# Tuning a nanobody against a Zn-dependent hydrolase

The target is a Zn-dependent hydrolase with a beta-lactamase-like fold from the Terrabacteria group, or possibly one domain of it.

Target sequence: MPEIKWLGHGCFRIRGREAVILMDPVPPESGYTMARQQADIVTFSHAEDAEGPVLDQLQPGFRAVTGPGEYEIREVFITGIRTHAKSGAAEPRGYNTVYVVEFEDLVFCHLGDLDHALTEEQAESLNQIDILFIPVGGPPTLNAVQAVEVIGQLEPSVVIPMQFRTAEGDHQRETLERFLKEMGVDESEPVDRFSVKKSDLGESMRVVVLHP

Starting nanobody (VHH): EVQLVESGGGLVQPGGSLRLSCAASGVNFKLSPMGWFRQAPGKGREFVATHPNEYSSRRTNYADSVKGRFTISRDNAGNSVYLQMNSLRAEDTAVYYCLFKDRFPFRGKPGSEYWGQGTQVTVSS

Predicted starting complex, target first:
Amino acid sequence: MPEIKWLGHGCFRIRGREAVILMDPVPPESGYTMARQQADIVTFSHAEDAEGPVLDQLQPGFRAVTGPGEYEIREVFITGIRTHAKSGAAEPRGYNTVYVVEFEDLVFCHLGDLDHALTEEQAESLNQIDILFIPVGGPPTLNAVQAVEVIGQLEPSVVIPMQFRTAEGDHQRETLERFLKEMGVDESEPVDRFSVKKSDLGESMRVVVLHP
Amino acid sequence: EVQLVESGGGLVQPGGSLRLSCAASGVNFKLSPMGWFRQAPGKGREFVATHPNEYSSRRTNYADSVKGRFTISRDNAGNSVYLQMNSLRAEDTAVYYCLFKDRFPFRGKPGSEYWGQGTQVTVSS
Repeated sequence: MPEIKWLGHGCFRIRGREAVILMDPVPPESGYTMARQQADIVTFSHAEDAEGPVLDQLQPGFRAVTGPGEYEIREVFITGIRTHAKSGAAEPRGYNTVYVVEFEDLVFCHLGDLDHALTEEQAESLNQIDILFIPVGGPPTLNAVQAVEVIGQLEPSVVIPMQFRTAEGDHQRETLERFLKEMGVDESEPVDRFSVKKSDLGESMRVVVLHP
Repeated sequence: EVQLVESGGGLVQPGGSLRLSCAASGVNFKLSPMGWFRQAPGKGREFVATHPNEYSSRRTNYADSVKGRFTISRDNAGNSVYLQMNSLRAEDTAVYYCLFKDRFPFRGKPGSEYWGQGTQVTVSS
């Protein structure tokens, strides 16, 4: 069963039997330091990052996924869906790609730097998500109130918050406590890694907080 | 503590209408399903309608026997759920129960279902 580790900000590593997937390698300005990573597949919510400084921390030989479309790589099926900054000024890069990753019978969704609620059409195209990686730390991404709205639109089985303030980085972002309060969830102990198989998921929704 | 209080039941003639209300307290209901079940004399509880959460209306479901006649809705604050019942028939006679299904398994509340005490609806010619 795949193992999920949070490397900070929006960066997650999913390790499974057939592949290692790295999503949104840690940007240098986040405050996190990412150790050099080896992965088979790297997704980039912002295409320009695939040619930027994060490449210094990636071992060569990965397949880069840099935008919308459908991809099949090493038994991993990836769909990229483009979103735009709502105001045009909220994110200086303008475009964001949401990735749906089908891997080892699980459906992962990484929202990247999403900054507003989804359209009805977008929410319909993102149905049946098992594990959602969602920004909750406020501008330039979703704040806690907006994150709850998106979670209600998508109804994932597992919610993994990202891009909130930690001791290690994102020091100017909103706190995890604000998000948990808005969700109506008691604070839980963060874990270093998360693994689950499809058969262990029910109709309940879980919030899983990872350590960077 | 979760409390669900139904109201709005009563006696009505066939073809009439009633509006049931369920006031909920003690939890945040925004992301959790709420719904209605009913129990006719001598029968088990049967599903009537469910409303998934404040942000998603595409998962509102109805039993085939009430589709087109009953409408479930939710207060924008997420504290109450309603059942508008139109074109009532004798077979709609039952005790109607409000259901809250807590979607978040927190300490002390893992995936629990909560039921109201019920409100009687009688459709009599």

Residues are numbered sequentially along each chain, without an antibody numbering scheme. Every structure and effect described here is a computer prediction, with no lab measurement behind it.

The site on the target includes a helix carrying V148, E149, I151 and G152, followed by the acidic loop residue E155. Nearby lie M183, at the end of another helix, and the loop residues V185, S204 and M205. The nanobody reaches this surface with its three binding loops, CDR1, CDR2 and CDR3. Each step alters the running best, initially the starting design, and is judged against it.

## CDR1 and CDR2 on the helical face

Step 1 makes Y55V in the binder's CDR2, where the tyrosine lies against target V148, E149 and G152. The modelled interaction gets much weaker, and the substitution is dropped. No reliable pose emerges, so valine's contacts are unknown. Glycine leaves a flat patch on a helix, which a broad ring probably covers better than a short, branched side chain.

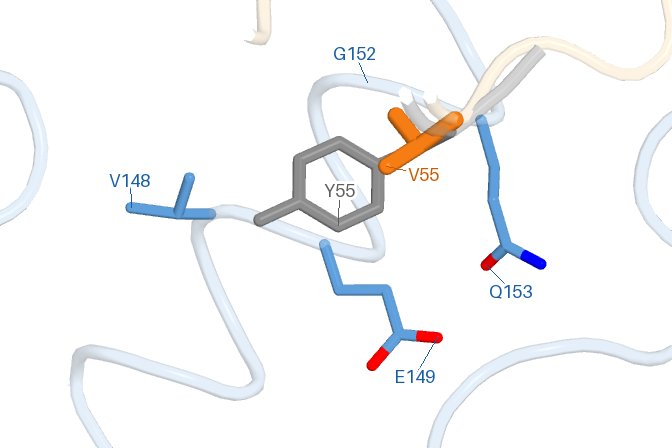
Y55V is shown near target V148, E149, G152 and Q153, with the old side chain gray, the new one orange and target residues blue. In every panel, a dashed line is a polar contact in that particular model; a bond that most other predictions lack is treated as absent in the text.

Step 2 tries P52F, at a CDR2 proline that only grazes target E155. This is computed to be unfavorable, so proline stays. The variant cannot be placed with confidence; perhaps the bulky ring crowds the base of the loop.

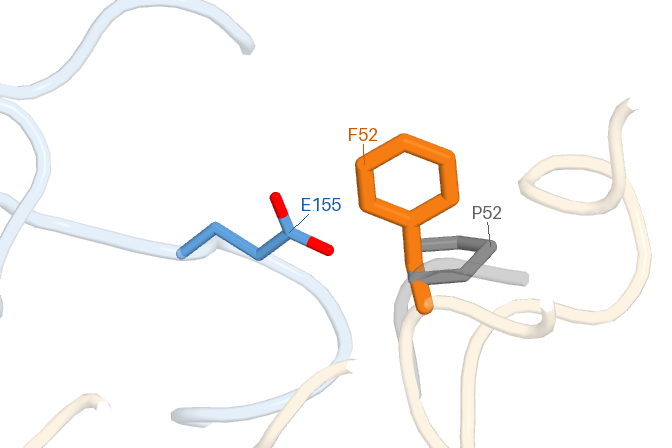
P52F is shown beside target E155.

Step 3 moves to CDR1 with L31A. The leucine nestles among target V148, I151 and M183. The result is a large predicted loss, and L31 is retained. There is no dependable pose to inspect, but alanine is probably too small to fill this hydrophobic patch between the helices.

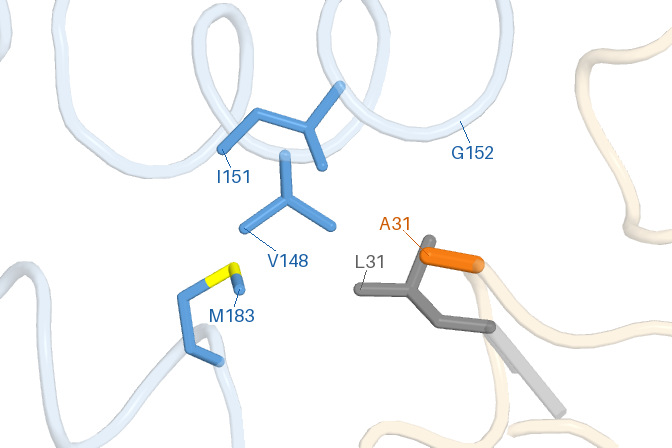
L31A is shown with target V148, I151, G152 and M183.

Step 4 makes P52A, again replacing the proline at the edge of target E155. The computed effect is neutral, and the starting design remains the running best. Alanine makes no lasting contact, while binder N28 comes to rest on target M183. Together with step 2, this suggests that small size matters more here than proline's ring.

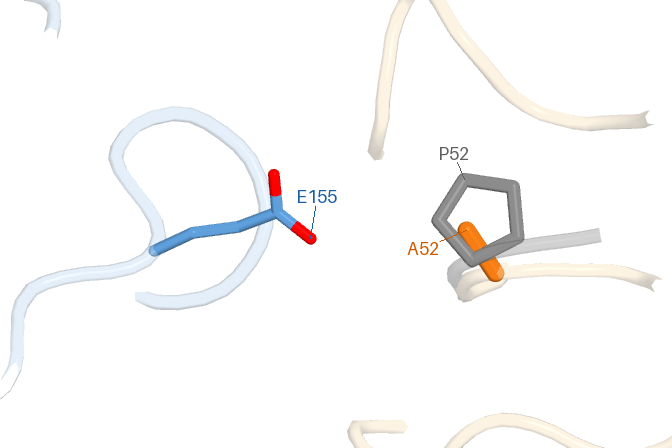
P52A is shown beside target E155.

## CDR3 beside the target strand

Step 5 introduces P105E in CDR3, where the proline leans on target S204. The modelled interaction gets stronger, and this variant becomes the running best. E105 forms a backbone-to-backbone hydrogen bond with target M205 and lies along target R206, making a salt bridge to it. Binder N28 also gains a hydrogen bond to the backbone of target M183. Glutamate offers both a negative charge and the backbone NH that proline lacks, and either could account for the gain.

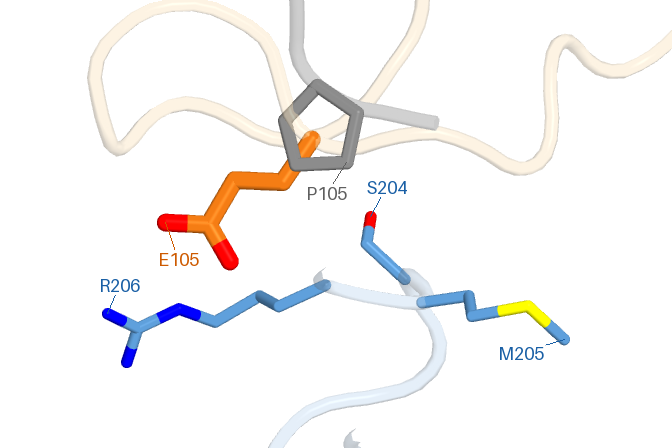
P105E is shown with target S204, M205 and R206.

## Around target G152

Step 6 tests L31I, rearranging the side chain that touches target V148, I151 and M183. The substitution is computed to be unfavorable and is set aside. Isoleucine keeps target M183 and reaches M205, but lets go of V148 and I151. Branching closer to the backbone may make it a poorer fit to that helix.

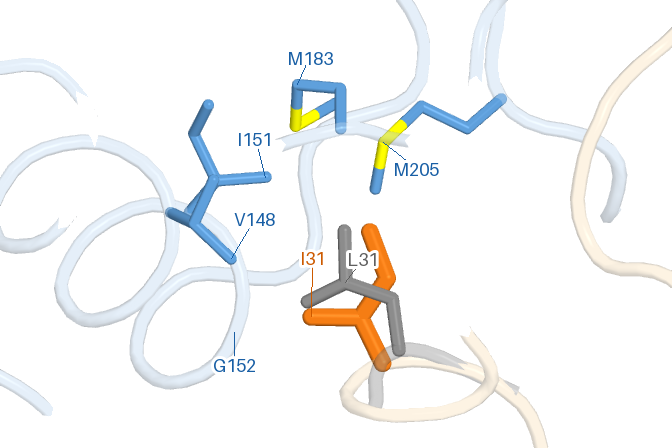
L31I is shown among target V148, I151, G152, M183 and M205.

Step 7 combines N53G and Y55F. Binder N53 sits against target G152 and hydrogen-bonds to its backbone and to E155, while Y55 covers target V148, E149 and G152. The modelled interaction weakens sharply, and neither substitution is kept. No trustworthy pose is found. The cause could be asparagine's lost hydrogen bonds, glycine's flexibility or tyrosine's missing hydroxyl, and this pair cannot separate them.

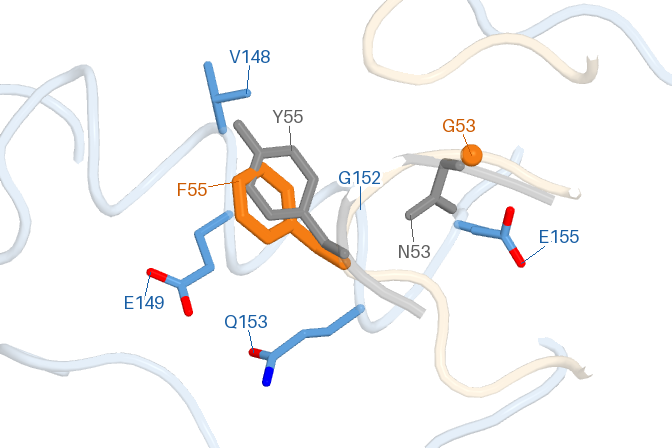
N53G and Y55F are shown with target V148, E149, G152, Q153 and E155.

## Around target M183

Step 8 makes F106R, at a CDR3 position with no stable target contact. It is computed to be favorable and joins P105E in the running best. R106 hydrogen-bonds to the backbone of target G184, and binder N28 shifts its hydrogen bond from the backbone of target M183 to that of E182. A long hydrogen-bond donor likely suits this exposed backbone better than a nonpolar ring.

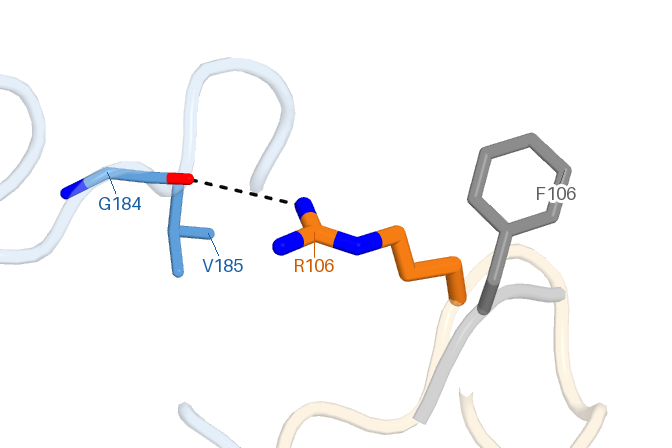
F106R is shown near target G184 and V185.

Step 9 repeats L31I, now with R106 present and leucine still against target V148, I151 and M183. This time the modelled interaction is essentially unchanged, and leucine stays. Isoleucine touches target G152, M183 and M205, while binder K30 picks up target V148. That may compensate for the contact lost in step 6, a reminder that a substitution's effect can depend on the surrounding sequence.

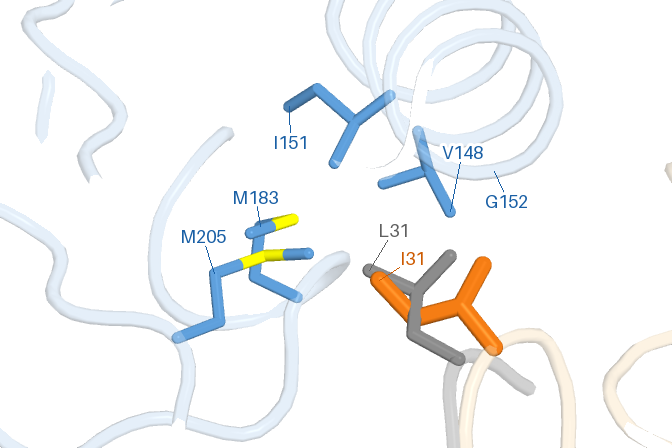
L31I is shown with target V148, I151, G152, M183 and M205.

Step 10 pairs F104L with R107G in CDR3. F104 rests on target M183, V185 and M205, whereas R107 has no persistent partner on the target. The pair is computed to be neutral and is not adopted. Leucine reaches the same residues as phenylalanine, and glycine stays out of contact. Position 104 therefore appears to accept a hydrophobic side chain without a ring.

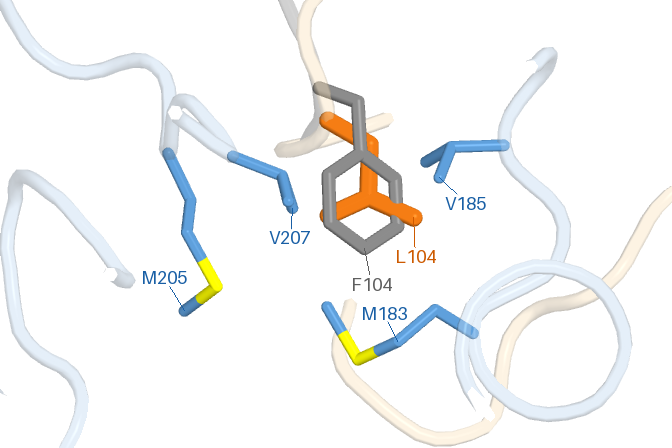
F104L is shown against target M183, V185, M205 and V207.

## The CDR2 tip and the interface rim

Step 11 combines E54S in CDR2 with R107G in CDR3. Neither original residue holds a steady contact with the target. The modelled interaction strengthens, and both substitutions enter the running best. The new residues make no steady contact either, so contacts do not explain the gain. R107G was part of a neutral pair in step 10, but neither substitution is tested alone, and the credit cannot be assigned.

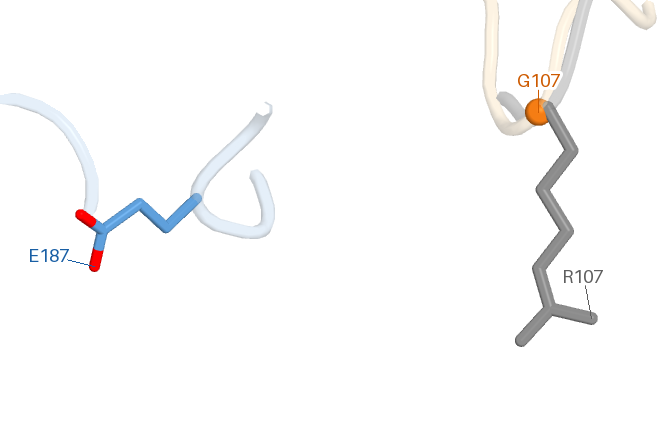
R107G is shown with target E187.

Step 12 makes Y55K and S56L. The tyrosine spans target V148, E149 and G152, and the serine just brushes target G152 and Q153. The pair is computed to be strongly unfavorable and is discarded, with no convincing pose. Lysine might seem a match for acidic E149, but it cannot supply a flat ring. That reading agrees with step 1, although the larger residue at 56 may also contribute.

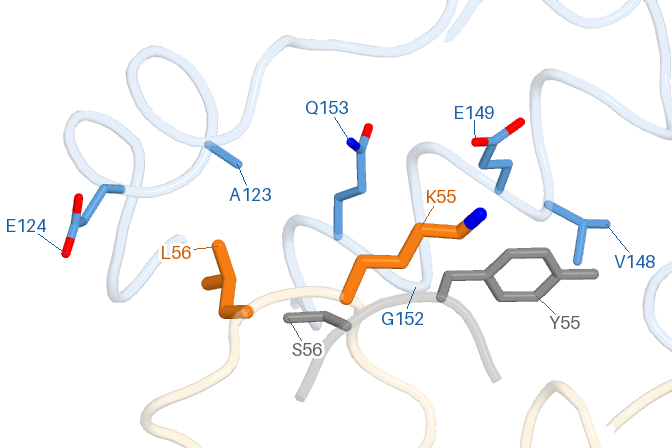
Y55K and S56L are laid onto the earlier design's pose, near target A123, E124, V148, E149, G152 and Q153.

## From target M205 across to the helix

Step 13 tries F104R, replacing the ring that contacts target M183, V185 and M205. The modelled interaction gets weaker, so F104 remains. Arginine hydrogen-bonds to the backbones of target M183 and G184 and still touches V185, but no longer packs against the methionines. Binder E105 gains contact with target S204, while binder N28 and N53 lose their hydrogen bonds to target E182 and E155, respectively. Given leucine's tolerance in step 10, hydrophobic packing seems more valuable here than new polar bonds.

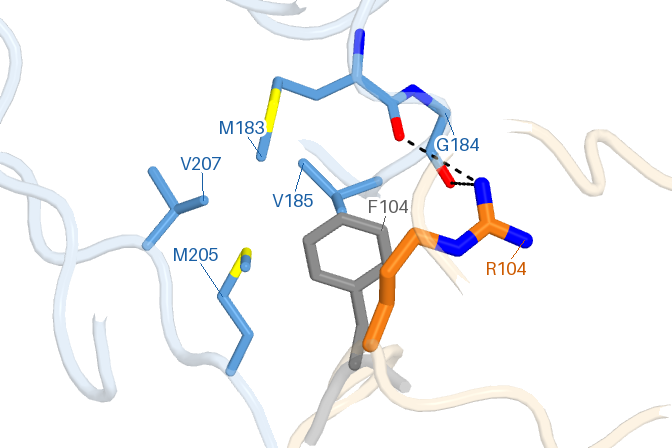
F104R is shown with target M183, G184, V185, M205 and V207.

Step 14 makes R59K in CDR2 and R103K in CDR3. Both arginines form salt bridges with target E155, and R103 also meets target M205 through packing and a backbone hydrogen bond. The predicted effect is highly unfavorable, and both arginines stay. Neither lysine bridges to E155, and K103 keeps only the backbone bond.

The rest of the interface shifts too. Binder R58 trades its hydrogen bond to target Q153 for a salt bridge with E155, and binder G111 bonds to target S204. Binder Y55 slips from target V148 toward Q153, and binder L31 loses target I151. Charge alone seems insufficient: arginine's reach and forked tip probably matter at one or both positions.

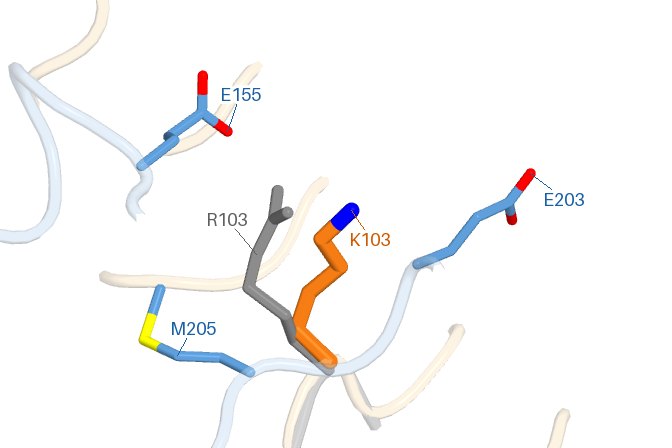
R103K is shown with target E155, E203 and M205.

Step 15 tests Y55R, at the ring lying over target V148, E149 and G152. The modelled interaction becomes far weaker, leaving the running best unchanged. Once more the pose is too uncertain to read. As with valine and lysine, the likely problem is the absence of an aromatic face against the helix.

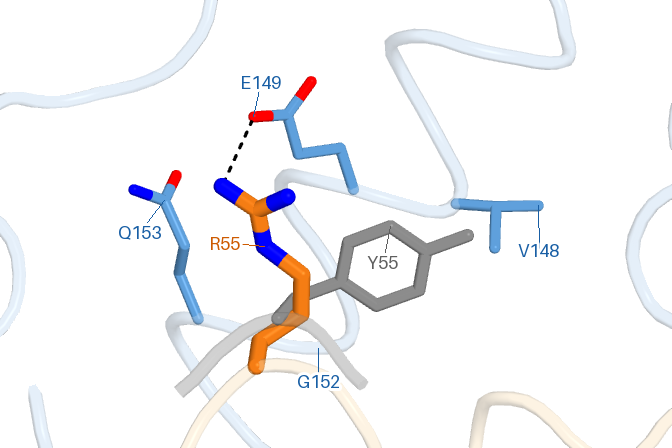
Y55R is shown near target V148, E149, G152 and Q153.

## The assembled interface

The best design carries E54S, P105E, F106R and R107G. Its modelled interaction is much stronger than that of the starting design, and its interface is predicted with confidence.

Final nanobody: EVQLVESGGGLVQPGGSLRLSCAASGVNFKLSPMGWFRQAPGKGREFVATHPNSYSSRRTNYADSVKGRFTISRDNAGNSVYLQMNSLRAEDTAVYYCLFKDRFERGGKPGSEYWGQGTQVTVSS

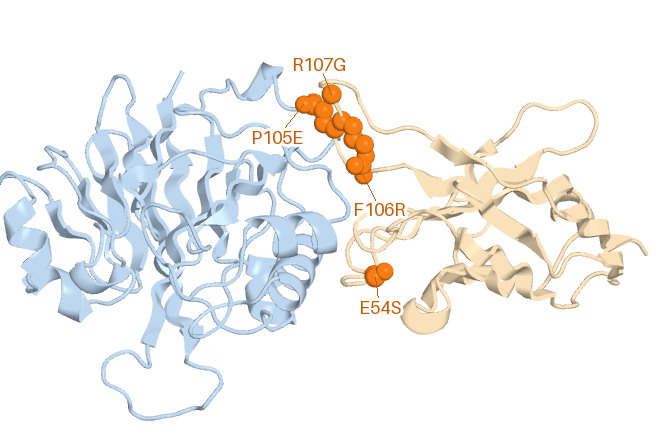
The whole final complex is shown with the target pale blue, the binder pale orange and the side chains that differ from the start as orange spheres.

Against the target's helices, the predictions favor tyrosine at binder position 55, over target G152, and leucine at 31, among target V148, I151 and M183. Isoleucine at 31 is at best neutral. Binder position 104 prefers a hydrophobic side chain against target M183, V185 and M205, with phenylalanine retained and leucine apparently tolerated.

Around this core, the predictions favor keeping binder R59, R103 and N53 directed at target E155, although these are tested only in pairs of substitutions. They also favor glutamate at binder 105, facing target R206, and arginine at binder 106, reaching the backbone of target G184. Binder S54 and G107 are favorable together for reasons the contacts do not reveal.

The changes to avoid in the binder, on these predictions, are shrinking 31 to alanine, putting a bulky ring at 52, removing the ring at 55, placing arginine at 104, combining N53G with Y55F, and exchanging both R59 and R103 for lysine.